Scientist: The target is the phenylacetic acid degradation protein from Actinomycetes, or possibly one domain of it. The binder is a 65-residue minibinder covering a largely nonpolar surface built from a helix, neighbouring strands and the loops beside them, with two arginines at one edge.
Target sequence: MAISDASGSDAARERTYRWQDPATTAAAVPGRSGREFLEAIGDGTLPRPPILDTLGIDVVEVGDGRVVFALTPAEWHYNPIGSVHGGVMATLADTALGCAVHSRLPAGTGYTSLEVKINFTRAVTLASGRLVCEGKVLTLGRRTATSEARILDQQDRLVAHASTTCLVFPV
Starting binder: MRYLNKEQAKRVVKYAAEFAIEAYKEGDRDLATMVINFLESLMDEFGLSKSILTKEILDLIEELR

The predicted pose of the binder on its target:
């Protein structure tokens, strides 16, 4: 296939990415604590959940009640009015919110998000640079957990913040 | 919830139902509704019969419709 010439800024864009069968990673949940599970995704021992590859989300850090993910804005994240789609921001935040809770849970304990709220505080464009999303547990009780997430651009400006309430249950 | 088997899903549904009732009694109708939405979706996923639920939760589900 011919590569477009110096005027390629007008040419159609193309992106290729790969993912692995999500069932493989899902099947690995029961035998691990949440932190062990997330660390295995981060270090490549387990396949990445496909959403990370779909959107270009990187695992940066897995801790105890705290996780960090990153995403570098690209054209294929754009909404129709010239910025990164709010759904992309919400997916990045939701990943951090849920994984922060999961990182505190022992093997045999599951969770599910019951609600996610996100506030967009600054438009995100290619110029924003690498986004960093930190998720932190706020509360962890017997039946529920709450967490918050903050997304900063490369200039350390807040571009979004979010919160979630999760149900926590024995499996 | 692909990592659950059917018996695990039944236990999770019953656990969630107990909590929905607690949340409702404490005045948190929104939390109760969200927990009910979750347990119903899990029942649908695993083909679970309403017969595993108590009358109390069935009445609450009807009330919150």
């Amino acid at each position: 296939m011919a590569i477009s010439d110096a005027s390629g800024s007008d040419a159609a864009r193309e992106r290729t990415y790969r993912w692995q069968d999500p069932a493989t990673t899902a099947a690995a949940v029961p035998g691990r604590s949440g932190r062990e599970f997330l660390e295995a995704i981060g270090d490549g021992t387990l396949p990445r959940p496909p959403i990370l590859d779909t959107l270009g989300i990187d695992v940066v850090e897995v801790g105890d009640g705290r996780v960090v993910f990153a995403l570098t804005p690209a054209e294929w994240h754009y909404n129709p009015i010239g910025s990164v789609h709010g759904g992309v921001m919400a997916t990045l935040a939701d990943t951090a919110l849920g994984c922060a809770v999961h990182s505190r849970l022992p093997a045999g304990t599951g969770y599910t998000s019951l609600e996610v709220k996100i506030n967009f505080t600054r438009a995100v464009t290619l110029a924003s640079g690498r986004l960093v999303c930190e998720g932190k547990v706020l509360t962890l009780g017997r039946r529920t957990a709450t967490s918050e997430a903050r997304i900063l651009d490369q200039q350390d400006r807040l571009v979004a913040h979010a919160s979630t309430t999760c149900l926590v249950f024995p499996v | 919830m692909r990592y659950l088997n059917k018996e695990q899903a039944k236990r999770v549904v019953k656990y969630a139902a107990e909590f929905a009732i607690e949340a409702y009694k404490e005045g948190d109708r929104d939390l109760a509704t969200m927990v009910i939405n979750f347990l119903e979706s899990l029942m649908d996923e695993f083909g679970l019969s309403k017969s595993i639920l108590t009358k109390e939760i069935l009445d609450l589900i009807e009330e919150l419709r």
How does the binder sit there?

Colleague: Its N-terminal loop places M1 on the target's F169, Y3 on V29 and P30, and L4 on V171. Helix 1 follows, with Q8, V12, Y15 and F19 running from V171 towards R143, which also pairs with the binder's E22. In helix 2, M34 and F38 cover the strand residues T112, L114, E115, L167 and F169. Everything we say about structure or binding comes from computed models, not from measurements.

Scientist: Then take F19W. F19 is in helix 1 and touches the target's R143, T144 and L167. What does the larger aromatic do?

Colleague: This candidate is predicted to bind much worse, so the template stays as it is. The model gives no reliable placement for W19, so its contacts can't be read. Perhaps the bulkier ring is too large for this spot.

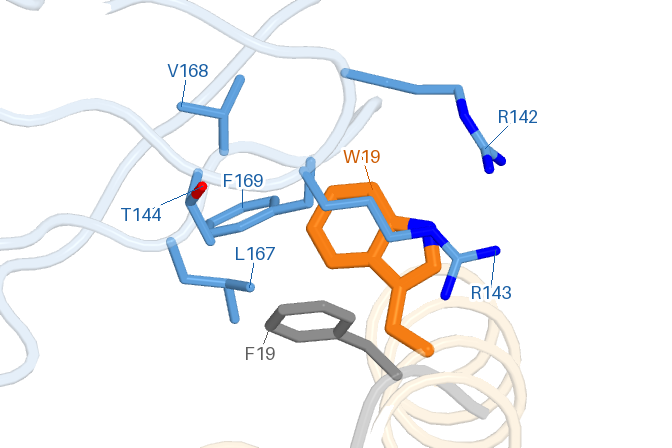
Close-up of F19W, with the old side chain in gray, the new one in orange and the target's R142, R143, T144, L167, V168 and F169 in blue. The close-ups each come from a single predicted structure, whose polar contacts are dashed; the text counts only contacts that most of the models share.

Scientist: On that same template, consider V35A in helix 2. V35 only grazes the target's L114 and L167.

Colleague: The mutation is expected to reduce affinity, and it is not kept. A35 still brushes L114 but no longer reaches L167. The binder's F19 and L31 both pick up contact with L114, yet that doesn't compensate. A likely reason is that alanine offers less nonpolar surface than valine beside two leucines.

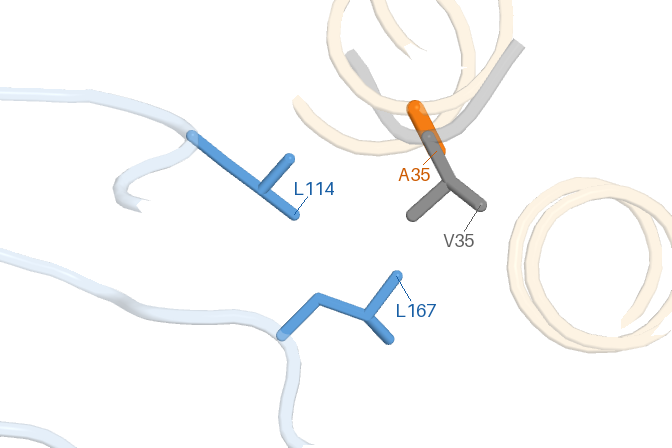
Close-up of V35A beside the target's L114 and L167.

Scientist: What about F38L? F38 is also in helix 2, resting against the target's T112, L167 and F169.

Colleague: It is expected to hurt badly, and the template keeps F38. No dependable pose emerges, so there are no new contacts to interpret. Leucine is nonpolar too, so the loss may reflect the missing aromatic ring.

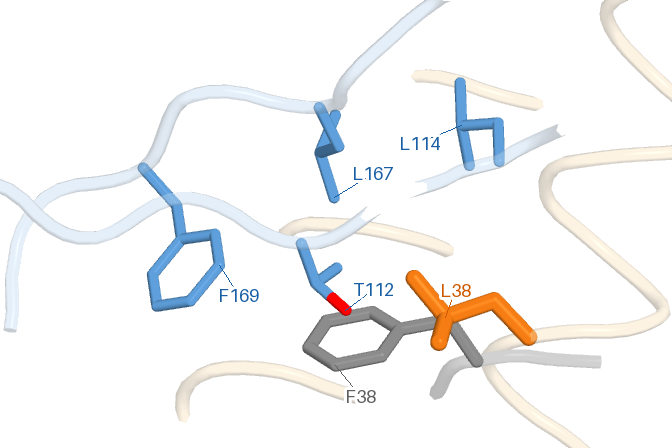
Close-up of F38L with the target's T112, L114, L167 and F169.

Scientist: Now the N-terminal loop: Y3G. Y3 lies against the target's V29 and P30, and glycine has no side chain.

Colleague: The predictions make this a weaker binder, so Y3 remains. G3 makes no lasting contact, and M1 loses its hold on the target's F169. The binder's R2 gains a hydrogen bond to T112, but that isn't enough. Losing the whole tyrosine side chain probably costs nonpolar contact.

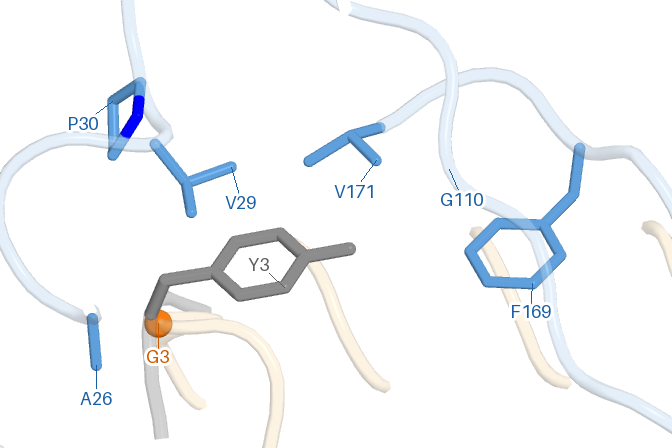
Close-up of Y3G near the target's A26, V29, P30, G110, F169 and V171.

Scientist: Back at position 38, how does F38P fare? The residue being replaced is the one touching T112, L167 and F169.

Colleague: Binding is predicted to weaken severely, and the template is unchanged. Again the model can't settle on a pose. Proline removes the ring and also fits poorly inside a helix, so this candidate can't separate the two effects.

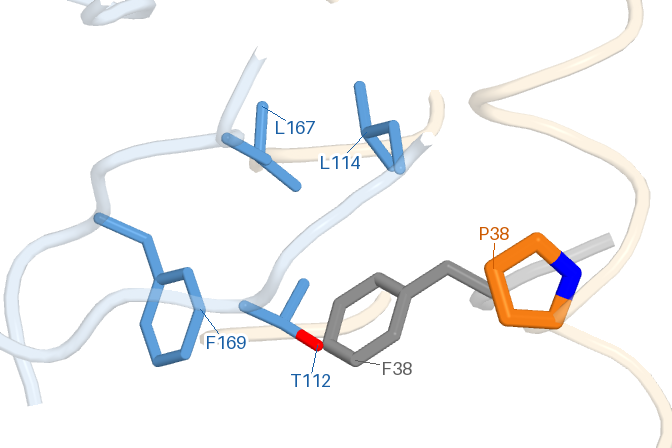
Close-up of F38P, the variant laid onto the earlier design's pose, with the target's T112, L114, L167 and F169.

Scientist: M34R puts a positive charge in helix 2, where M34 contacts the target's L114 and E115. Does that matter?

Colleague: Hardly: the candidate is expected to bind about as well as the template, which keeps M34. R34 holds both contacts and adds a salt bridge to E115, while V35 gains contact with L114. The opposite charges suit each other, but perhaps the gain is offset by giving up a nonpolar methionine.

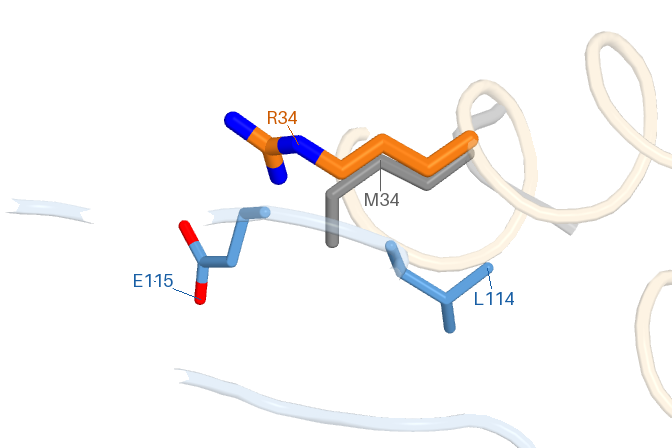
Close-up of M34R with the target's L114 and E115.

Scientist: And M1I, at the very start of the loop? M1 touches the target's F169.

Colleague: Predicted affinity is essentially unchanged, and M1 stays in the template. I1 has no stable contact with the target, so the touch on F169 seems to contribute little by itself. Both side chains are nonpolar, which may be why the swap is tolerated.

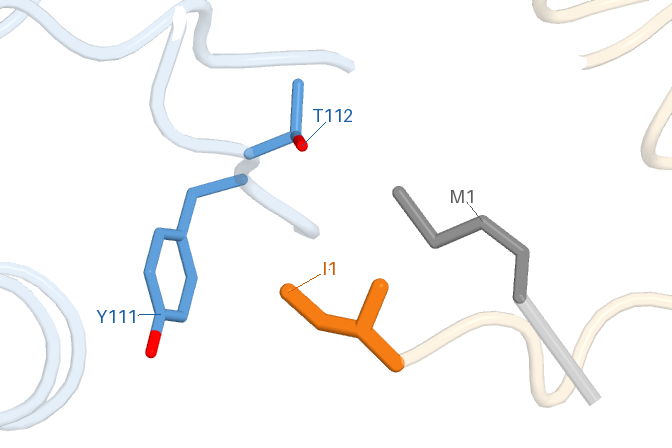
Close-up of M1I, the old binder laid onto the new pose, with the target's Y111 and T112.

Scientist: Position 38 once more, with F38M. Methionine is long, flexible and nonpolar. F38 still covers T112, L167 and F169 in the template.

Colleague: This one is predicted to bind far worse, so F38 is retained. M38 touches T112 and L114 but gives up L167 and F169. M1 moves onto T112, V35 reaches L114, and Y3 loses P30. Nonpolar character alone doesn't seem to be enough here; the aromatic ring appears to matter.

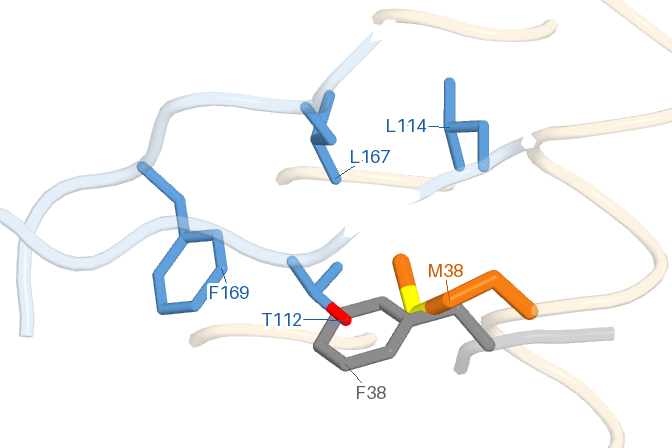
Close-up of F38M with the target's T112, L114, L167 and F169.

Scientist: Y3L keeps a nonpolar side chain in the loop, replacing the tyrosine that sits on V29 and P30. What happens?

Colleague: It is expected to be a weaker binder, and the template holds. L3 contacts A26 and V29 on the target but not P30, and Q8 loses V171. Leucine lacks tyrosine's aromatic ring, which may be what suits P30.

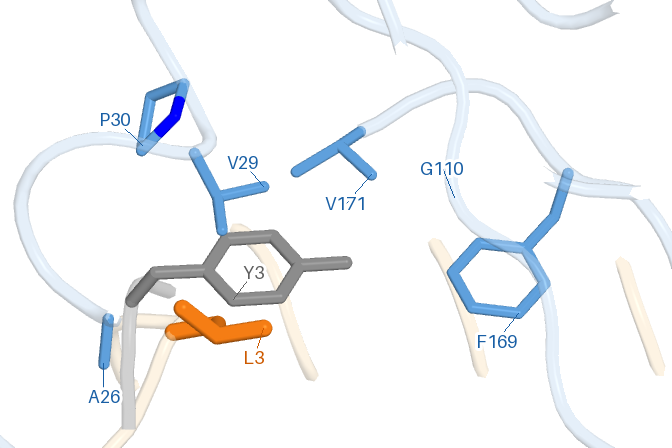
Close-up of Y3L with the target's A26, V29, P30, G110, F169 and V171.

Scientist: Next door is R2W. In the template, R2 has no lasting contact with the target.

Colleague: The mutation is predicted to strengthen binding, so W2 is carried forward into a new template. Oddly, W2 shows no steady contact of its own in this model. The contacts don't explain the gain, so I'd leave the cause open.

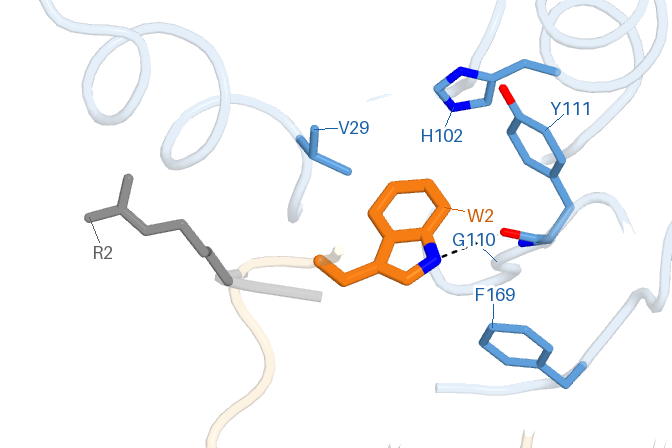
Close-up of R2W, the old binder laid onto the new pose, with the target's V29, H102, G110, Y111 and F169.

Scientist: With W2 in place, Y3L can be asked again. Y3 now only grazes the target's A26.

Colleague: It is still expected to reduce affinity, and Y3 is kept. L3 contacts A26 and A27, and the side chain of Y15 gains a hydrogen bond to the backbone of V168. Against that, M1 loses F169 and L4 loses V171. Leucine's better local contact doesn't rescue it, which again fits a preference for the aromatic tyrosine.

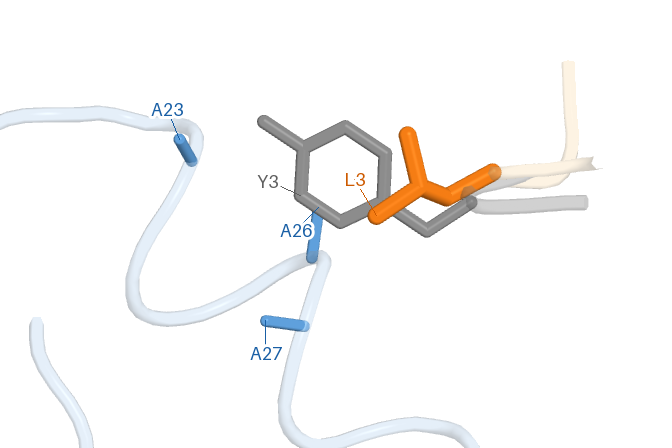
Close-up of Y3L in the template carrying W2, with the target's A23, A26 and A27.

Scientist: Y3I, then, on the same template, where Y3 makes that slight contact with A26?

Colleague: The predictions say it binds worse, and the template doesn't change. I3 rests on A26, and Y15 again gains the side-chain hydrogen bond to the backbone of V168, but L4 comes away from V171. Like leucine, isoleucine is nonpolar without being aromatic, so the same inference applies.

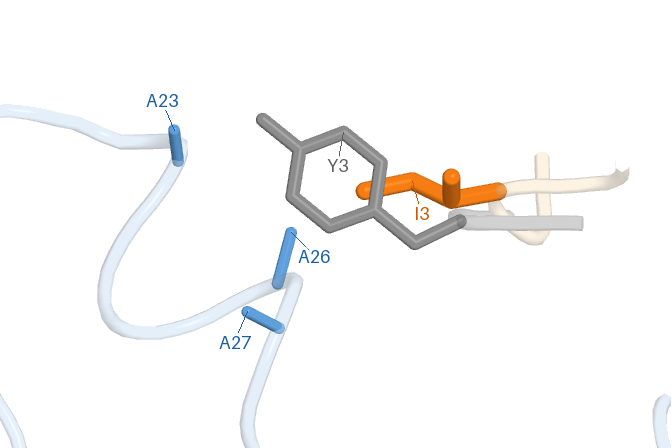
Close-up of Y3I with the target's A23, A26 and A27.

Scientist: Now helix 1, with A23F. The binder's A23 has no steady contact with the target.

Colleague: This is expected to enhance affinity, so F23 joins W2 in the template. F23 covers the target's R143 and T144. E22 gains a salt bridge with R142, E26 gains one with R143, and V35 reaches L167. In exchange, Y15 loses R143 and F169, and F19 loses T144. The larger nonpolar side chain probably helps by adding contact where alanine had none, though the new salt bridges may contribute too.

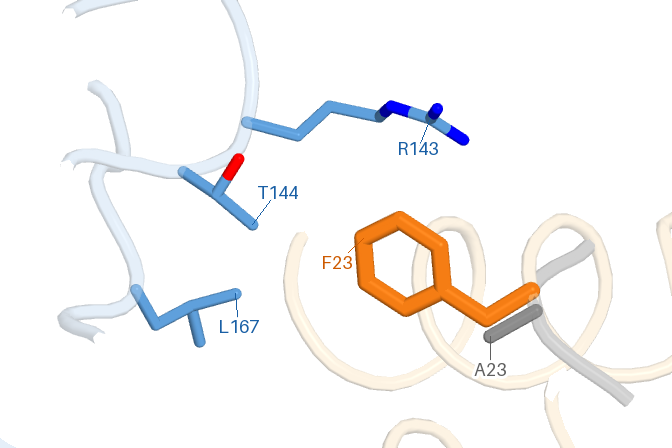
Close-up of A23F with the target's R143, T144 and L167.

Scientist: With F23 one turn away, what does F19V do? F19 now touches the target's R143 and L167.

Colleague: It is predicted to bind better, and V19 is carried forward alongside W2 and F23. V19 keeps R143 and drops L167. Y15 regains F169, and its side chain now hydrogen-bonds to the backbones of R142 and V168. The smaller valine may leave Y15 more room. That agrees with the poor result for the larger tryptophan, although F19W was modelled in the original background.

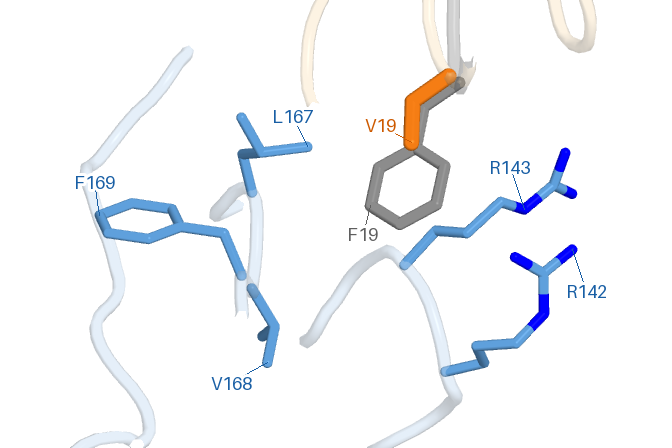
Close-up of F19V with the target's R142, R143, L167, V168 and F169.

Scientist: L4S swaps a nonpolar loop residue for a small polar one. L4 lies against the target's V171.

Colleague: The change is expected to hurt, so L4 stays. S4 has no lasting contact, and M1 loses F169. W2 also shifts, leaving the target's P22 and A23 for V29, H102 and G110. Serine is a poor match for nonpolar V171, which is the simplest explanation.

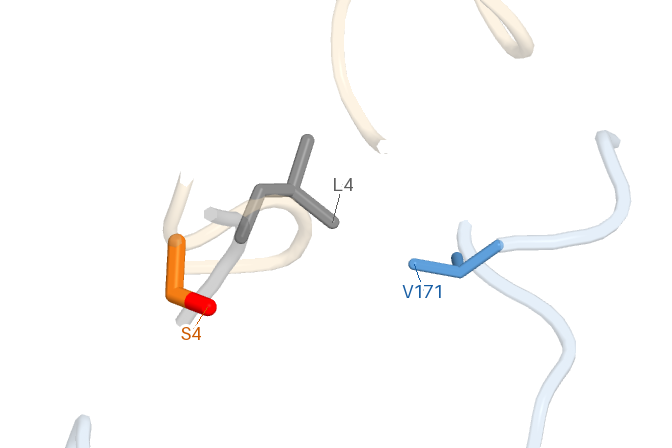
Close-up of L4S with the target's V171.

Scientist: And M1E, a negative charge where M1 touches F169?

Colleague: Predicted binding weakens, and the template keeps M1. E1 only skims T112. W2 leaves P22, A23 and A26 on the target for G110, Y111 and F169. A charged side chain is probably unwelcome on this nonpolar patch, whereas uncharged isoleucine made no real difference in the earlier background.

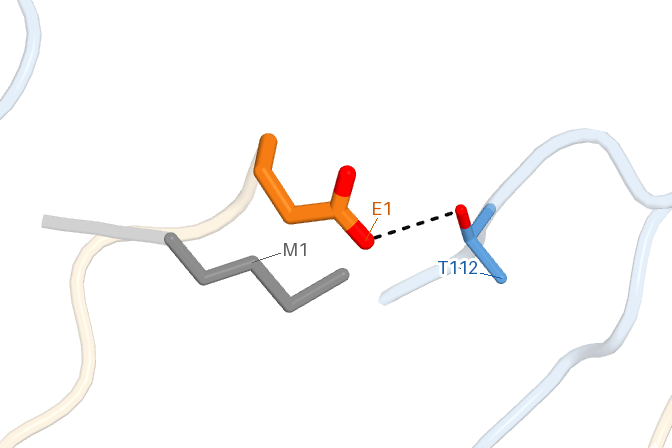
Close-up of M1E, the old binder laid onto the new pose, with the target's T112.

Scientist: So which design comes out on top?

Colleague: The template carrying R2W, A23F and F19V, which is predicted to bind far better than the starting binder, with a confidently modelled interface. In it, W2 contacts the target's P22, A23 and A26, and Y3 again rests on V29 and P30.
Best design: MWYLNKEQAKRVVKYAAEVAIEFYKEGDRDLATMVINFLESLMDEFGLSKSILTKEILDLIEELR

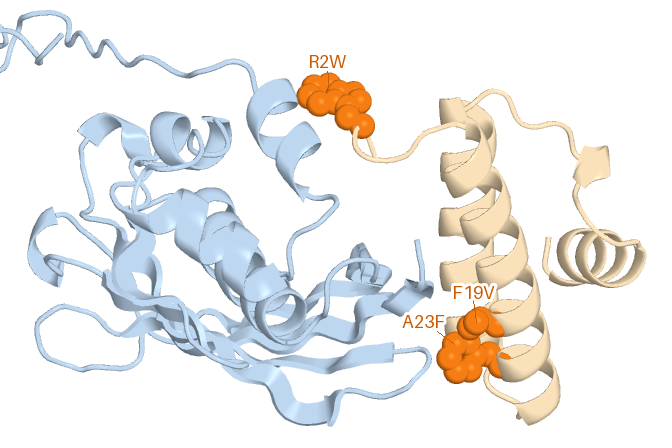
The whole final complex, with the target in pale blue, the binder in pale orange and the side chains that differ from the start shown as orange spheres.

Scientist: What, then, does this target want from a binder?

Colleague: The predictions favor an aromatic anchor in helix 2: F38, over T112, L167 and F169, had no acceptable substitute among leucine, methionine and proline. Beside it, V35 does better than alanine, while position 34 accepts methionine or arginine equally.

In the loop, they favor tyrosine at position 3, since glycine, leucine and isoleucine all did worse, and a nonpolar residue at position 4 to meet V171. Position 1 tolerates methionine or isoleucine but not glutamate. Tryptophan is preferred over arginine at position 2, for reasons the contacts leave unclear.

Near the arginines, phenylalanine at position 23 is favored over alanine. Valine at position 19 is favored over phenylalanine once W2 and F23 are present, while tryptophan there did badly in the original background. E22 and E26 are well placed to pair with R142 and R143, but neither was varied, nor was Y15, so their importance is only inferred.

What to avoid, then, is losing the ring at positions 3 or 38, putting polar or charged groups against the nonpolar patch at positions 1 and 4, and crowding position 19.